# Minibinder variants against a RelE/ParE family toxin

The target is a bacterial toxin of the RelE/ParE family, from a type II toxin-antitoxin system.

Target sequence: MAAGEVKRHEGRQAATEVTEVIAQTSMTRIVVTRNALADIERLVDFLAPALAVESSRTAGLIANGLEILATHPAVGRPVQKNLRELVISRGATGYVALYRFDANADIAVILALRHQREAGYSPH

Starting binder: MTEEEEKEWKEIIKLTILVVGPIAGLKRMKRNGVSPSNKAFQIIKEEVEEALEKLEKLPLIDPELLKEQEEKFKEVTKN

In silico complex, binder last:
């Protein structure tokens, strides 16, 4: 059954089919910068020493939390021009991802991560 | 970008995070005197091995990033 042109890149169905466009080829690419990866290392390292299972769960929580940006890149709270914060929570513990959404390129660039209780982002 | 490339890119991001974070955890455990024979250490080590094997097979992976993580993993798991 090849009649179903499974991929429609033309995007002619306007606002009434936003859900389908999001699910197809207009998903936003997520790019994790080296600075953000270093923050992930720091955040997991902060949990050690006895938390081997928590290291994997923390990484998984962050990875899963970022996925929403592929379909809803503007979900994060605006904090400056073109910069947004996405809260990623687990119970009483949460992380905040600082990201830039470039609507023209359809890319969400993860610039930094922090624990929600930290005063700011780590420099590097 | 094709639908297959989009799926691969998402997989690369997820696997990269699941390598970077747990490697940092292994480094911390080792610094604090946890033996590599510890069950939790071994479970995380196996999870990282699996994630690295999957990353190696993905054509769009940044080879410098992969090499970097493989070197960190080798160092932290070396006795």
């Amino acid at each position: 059954m090849a009649a179903g042109e499974v991929k429609r890149h033309e995007g002619r169905q306007a606002a009434t089919e936003v859900t389908e466009v999001i699910a197809q080829t207009s998903m936003t690419r997520i790019v994790v910068t080296r600075n953000a990866l270093a923050d992930i290392e720091r955040l997991v390292d902060f949990l050690a020493p006895a938390l081997a299972v928590e290291s994997s769960r923390t990484a998984g929580l962050i990875a899963n939390g970022l996925e929403i940006l592929a379909t809803h890149p503007a979900v994060g709270r605006p904090v400056q021009k073109n910069l947004r914060e996405l809260v990623i929570s687990r119970g009483a513990t949460g992380y905040v991802a600082l990201y830039r959404f470039d609507a023209n390129a359809d890319i969400a660039v993860i610039l930094a991560l922090r624990h929600q209780r930290e005063a700011g982002y780590s420099p590097h | 970008m094709t639908e297959e490339e989009e799926k691969e890119w998402k997989e690369i991001i997820k696997l990269t995070i699941l390598v970077v974070g747990p490697i940092a955890g292994l480094k911390r455990m080792k610094r604090n005197g946890v033996s590599p024979s510890n069950k939790a250490f071994q479970i995380i080590k196996e999870e990282v091995e699996e994630a690295l094997e999957k990353l190696e097979k993905l054509p769009l992976i940044d080879p410098e990033l992969l090499k970097e993580q493989e070197e960190k993993f080798k160092e932290v798991t070396k006795n």

The site spans a target strand around R29–V32, helices around R34–D45 and S55–A70, and adjoining loops. The 79-residue binder lay against it mainly through helix 1. All structures and outcomes here are computed predictions, untested by experiment.

Each variant was compared with the reference, the best design up to that point. Mutations always refer to the binder.

## 1. E64M

E64, in binder helix 3, only grazed target R34. The methionine variant ranked lower. M64 found no stable contact, and removing a negative charge near the arginine may have cost some attraction.

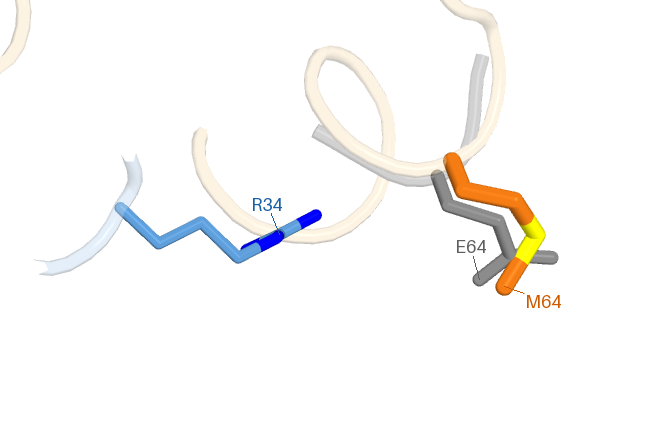
E64M near target R34, with the old side chain gray, the new one orange and target residues blue. These views use one predicted model apiece and draw its polar contacts as dashes; the discussion ignores those that don't recur across predictions.

## 2. K14Y

K14, in helix 1, brushed target A63 and E67. With tyrosine, the design ranked higher and became the reference. Y14 packed on A63, and binder I13 gained contact with target I30. A ring probably covers the small, nonpolar alanine better than a flexible lysine does.

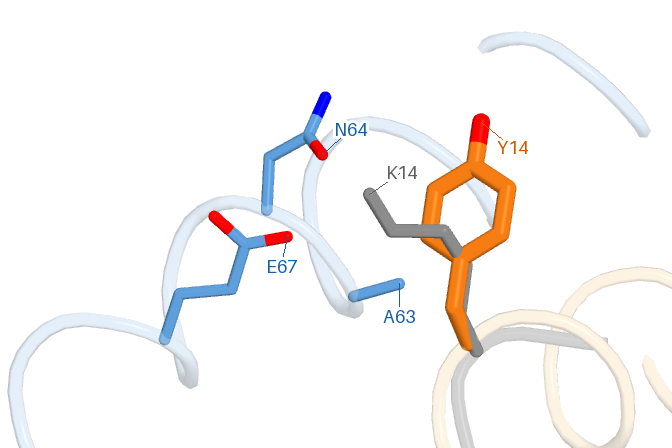
K14Y with target A63, N64 and E67.

## 3. R31N

R31, in helix 1, formed a salt bridge with target D45. Asparagine ranked far lower. Short and neutral, N31 held no lasting contact, and packing of binder E6 on target S26 and binder R28 on target P49 also disappeared. The charge pair likely anchored this end of the helix.

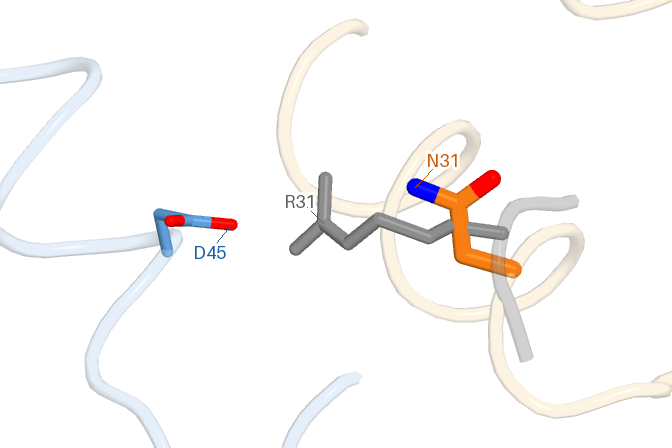
R31N with target D45.

## 4. G25P and L65A

G25, in helix 1, lightly touched target V44 and S55, while L65, in helix 3, packed on target L37. The pair ranked far lower, with no reliable binding pose. Proline could have distorted the helix and alanine could have removed packing, but their effects were not separated.

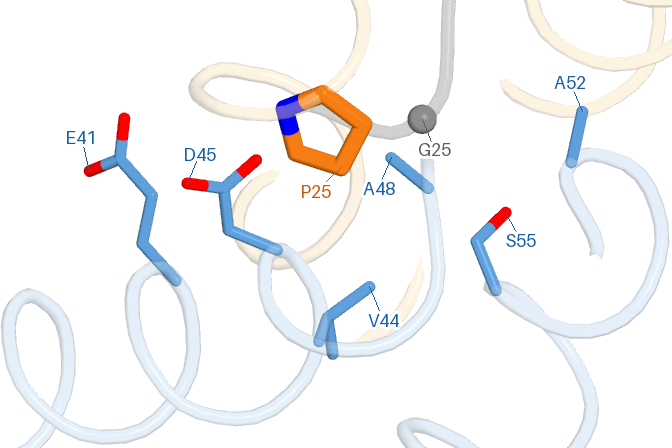
G25P with target V44, S55 and nearby residues.

## 5. E6Q and I17W

In helix 1, E6 packed on target S26 and M27, hydrogen bonding to S26 and the M27 backbone. I17 sat against target I40, A59 and A63. This variant ranked far lower and could not be placed with confidence. Tryptophan may have been too large for that space, though E6Q could also have contributed.

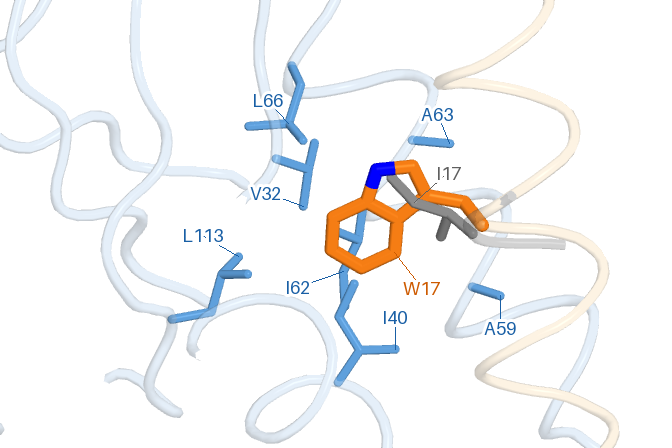
I17W, laid onto the reference pose, with target residues including I40, A59 and A63.

## 6. E6Q and A24V

E6, which bonded to the target's S26–M27 loop, was changed along with A24, a helix 1 residue against target E41 and V44. The result ranked far lower, its pose uncertain. Valine might crowd a close fit, but the loss of glutamate's charge could equally be responsible.

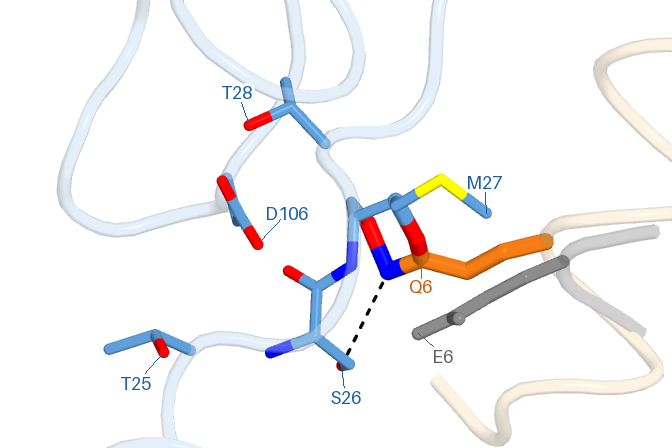
E6Q with target T25, S26, M27 and nearby residues.

## 7. L65Q

Binder L65, resting on target L37, was now changed alone. Glutamine ranked far lower and gave no dependable pose. Together with the earlier variant carrying alanine here, this suggested a need for a sizeable hydrophobic side chain.

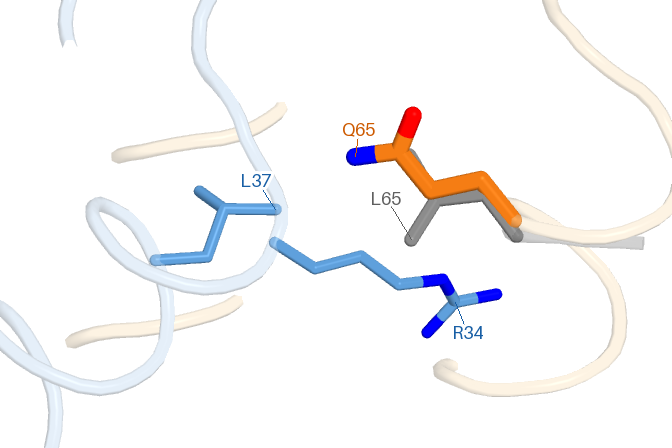
L65Q with target R34 and L37.

## 8. I13T and R28W

In helix 1, I13 packed on target I30. R28 hydrogen bonded to the backbone of target V44, D45 and L47 and lay against D45, L47 and P49. Ranking far lower, the double variant had no well-defined pose. Reduced hydrophobic packing, lost hydrogen bonds or both might explain it.

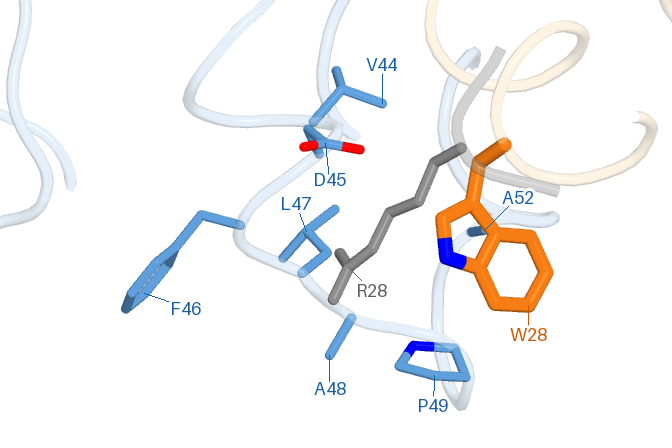
R28W with target V44–P49 and A52.

## 9. L18F and R28Y

L18, in helix 1, packed on target A59, and R28 bonded to the target backbone at the end of a helix. Placing aromatic rings at both positions ranked far lower. With no trustworthy pose, this variant alone could not show which mutation mattered.

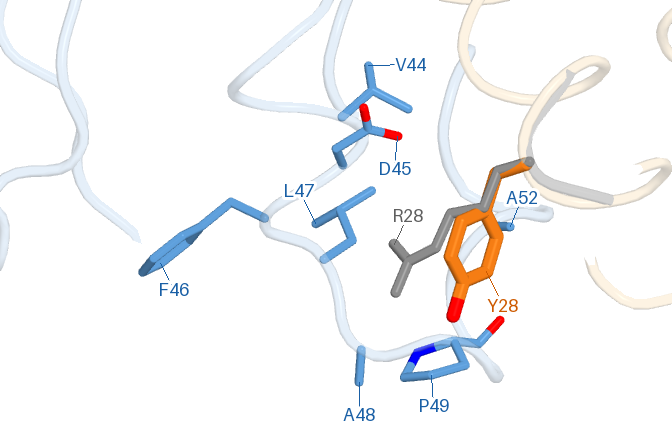
R28Y, laid onto the reference pose, with target V44–P49 and A52.

## 10. R28Y

Tyrosine alone replaced R28, the partner of the target's V44, D45 and L47 backbone. It ranked far lower, again without a credible pose, so L18F was not needed for such a drop. Arginine can donate hydrogen bonds to several carbonyls at once, which tyrosine probably could not reproduce.

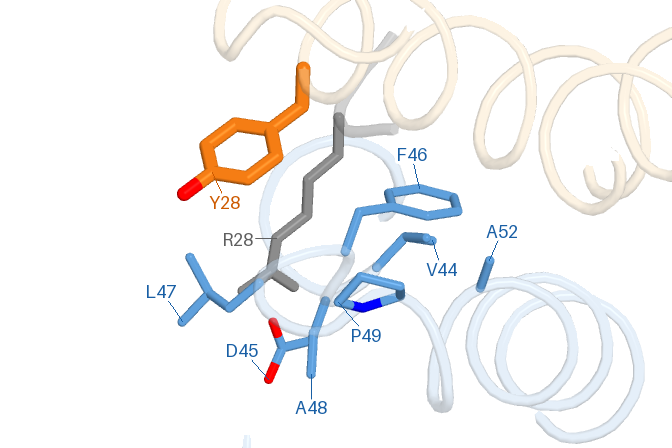
R28Y with target V44–P49 and A52.

## 11. K10L

K10, in helix 1, made only glancing contact with target M27. Leucine ranked higher and was carried forward alongside Y14. L10 packed on target M27 and A70, a nonpolar patch that plausibly suits it better than lysine. Binder W9 gained a hydrogen bond to the target I30 backbone and binder P22 reached target A59, while binder E6 stopped packing on target S26.

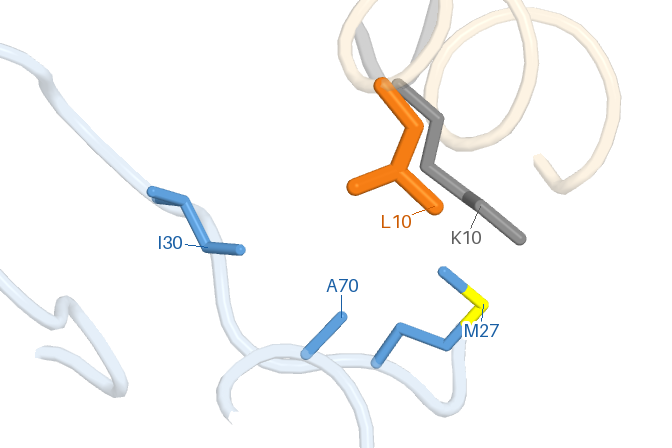
K10L with target M27, I30 and A70.

## 12. E6I

In the new reference, E6 packed on target M27. The design ranked lower with isoleucine. I6 kept that contact, but binder L10 lost its own with M27, so the branched side chain may have disturbed its neighbor's fit.

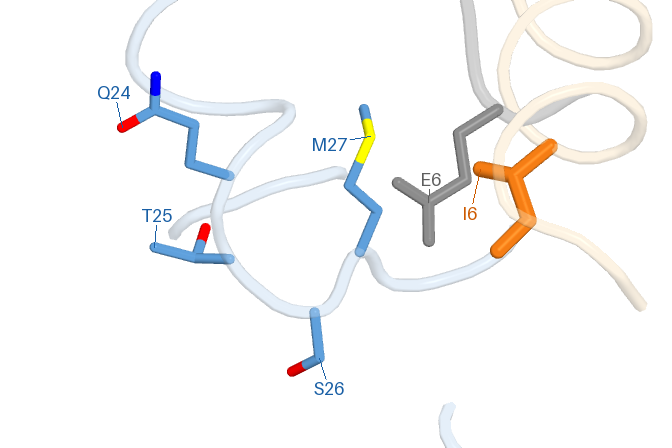
E6I with target Q24–M27.

## 13. L10F

Binder L10 lay against target M27 and A70. Phenylalanine ranked about the same, and leucine stayed. F10 packed on target I30 and E67 instead, while binder P22 lost target A59. The larger hydrophobic group apparently traded contacts for no net gain.

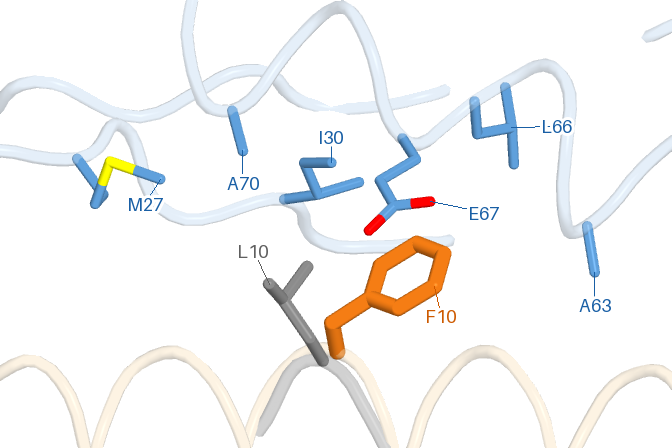
L10F with target residues including M27, I30, E67 and A70.

## 14. W9E and G21Y

In helix 1, W9 packed on target R29 and hydrogen bonded to the target I30 backbone. G21 barely reached target I40, V44, S55 and A59. The combination ranked higher, and both mutations entered the reference.

E9 formed a salt bridge with R29. Y21 filled the groove between the target helices, contacting I40, L43, V44, S55, T58, A59 and I62. Binder I17 gained target I62, binder P22 shifted from target S56 to S55, and binder R28 let go of target D45. Filling the groove and pairing charges were both plausible benefits, but neither was isolated.

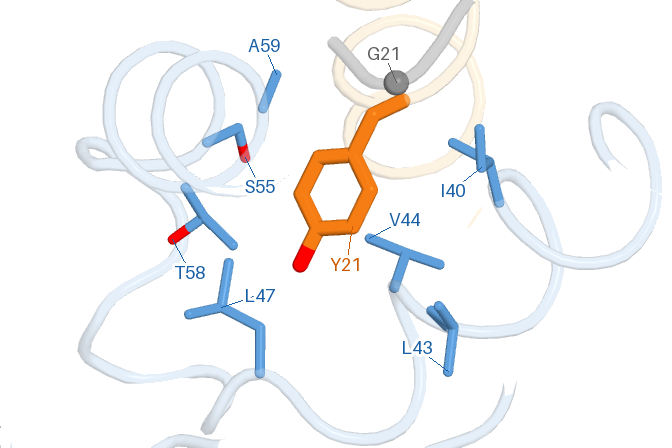
G21Y with target I40, L43, V44, L47, S55, T58 and A59.

## 15. L18Y and R28W

Binder L18 touched target A59, while binder R28 bonded to the target V44 and L47 backbone and packed on P49. This pair ranked lower. Y18 spread over target S56, A59 and G60, and W28 kept P49 but lost the hydrogen bonds. Binder Y21, P22 and I43 lost target I62, S55 and V53, respectively. The missing bonds were a likely cost, although L18Y may have shared the blame.

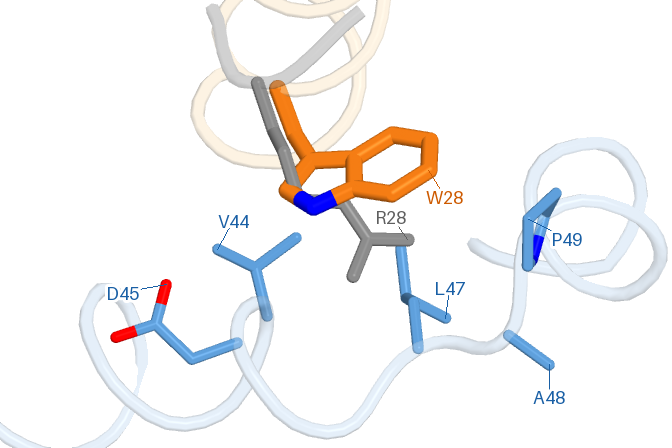
R28W with target V44, D45, L47, A48 and P49.

## 16. Y14G

Binder Y14 covered target A63. With glycine the design ranked far lower, and its placement became unreliable. Removing the side chain presumably sacrificed packing and made helix 1 less stable.

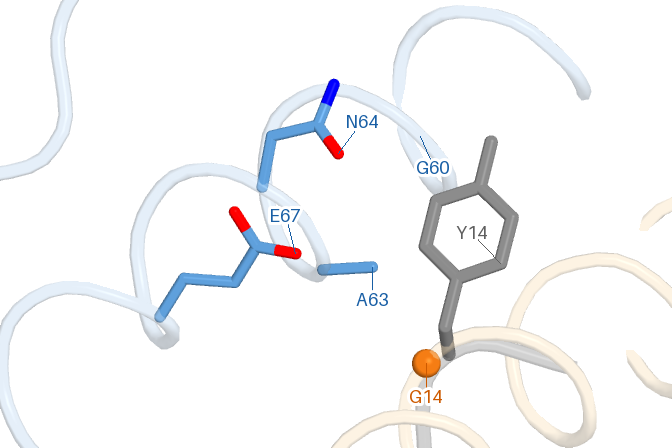
Y14G with target G60, A63, N64 and E67.

## 17. Y14H

The same tyrosine over target A63 was exchanged for histidine. The ranking was essentially unchanged, and Y14 was retained. H14 packed on target A63 and E67 and hydrogen bonded to E67, suggesting that either ring could serve here.

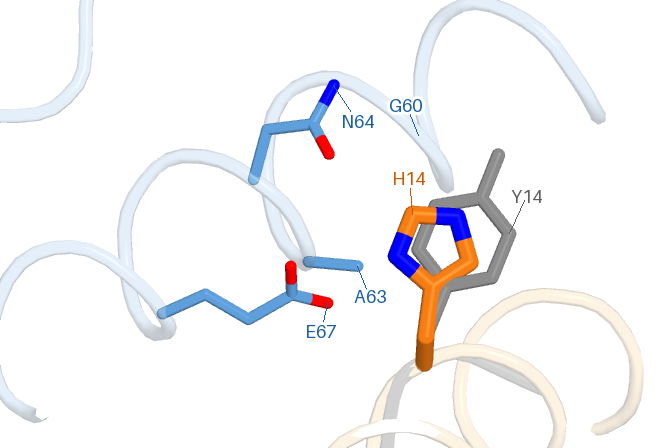
Y14H with target G60, A63, N64 and E67.

## 18. A24P

Binder A24 packed on target E41 and V44. Proline ranked far lower. P24 preserved both contacts and binder V20 gained target I40, but binder P22 lost target S55 and A59, and binder A40 lost target V53. Lacking a backbone NH, proline probably strained helix 1.

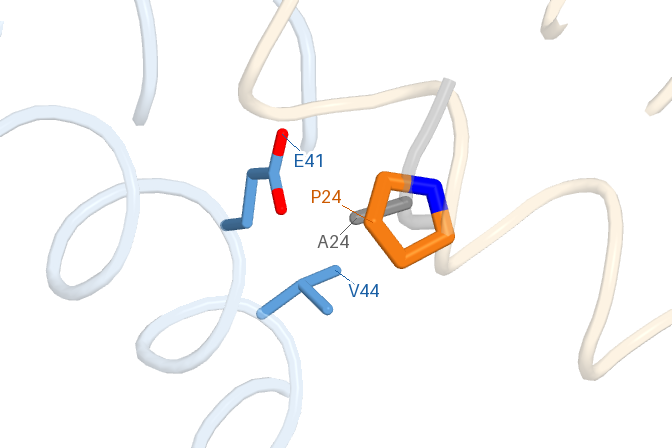
A24P with target E41 and V44.

## The best design

Variant 14, carrying W9E, K10L, K14Y and G21Y, was the best overall. It ranked far higher than the start, with a confidently predicted interface.

Final sequence: MTEEEEKEELEIIYLTILVVYPIAGLKRMKRNGVSPSNKAFQIIKEEVEEALEKLEKLPLIDPELLKEQEEKFKEVTKN

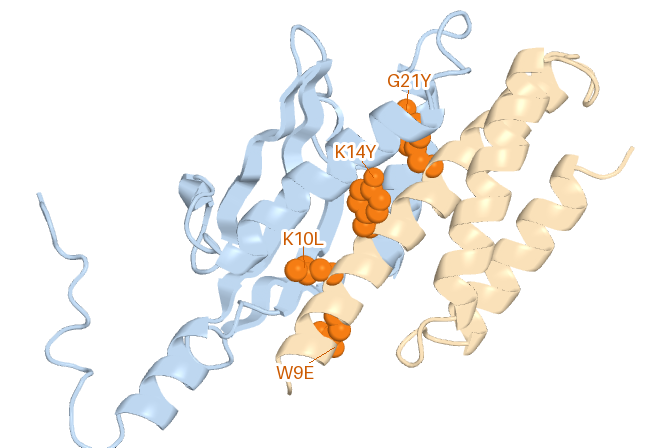
The final complex, with the target pale blue, the binder pale orange and side chains that differ from the start as orange spheres.

## What this target wants

The predictions favored a binder helix with a hydrophobic face: leucine or phenylalanine at 10, I13 against target I30 and V32, a tyrosine or histidine ring at 14 over target A63, and I17 and Y21 between the target helices. Y21 was only assessed together with E9, which paired with target R29. From helix 3, binder L65 supplied hydrophobic cover for target L37.

At the edges, they favored keeping binder R28 for the target backbone, R31 for target D45, E6 beside target M27 and E64 near target R34. Binder E68 and K72 also formed salt bridges, with target R34 and E41, but were never varied.

The models argued against aromatic replacements for R28, a short neutral residue at 31, glutamine at 65, glycine at 14 and proline at 24. Extra hydrophobicity at 6 or 64 also ranked lower.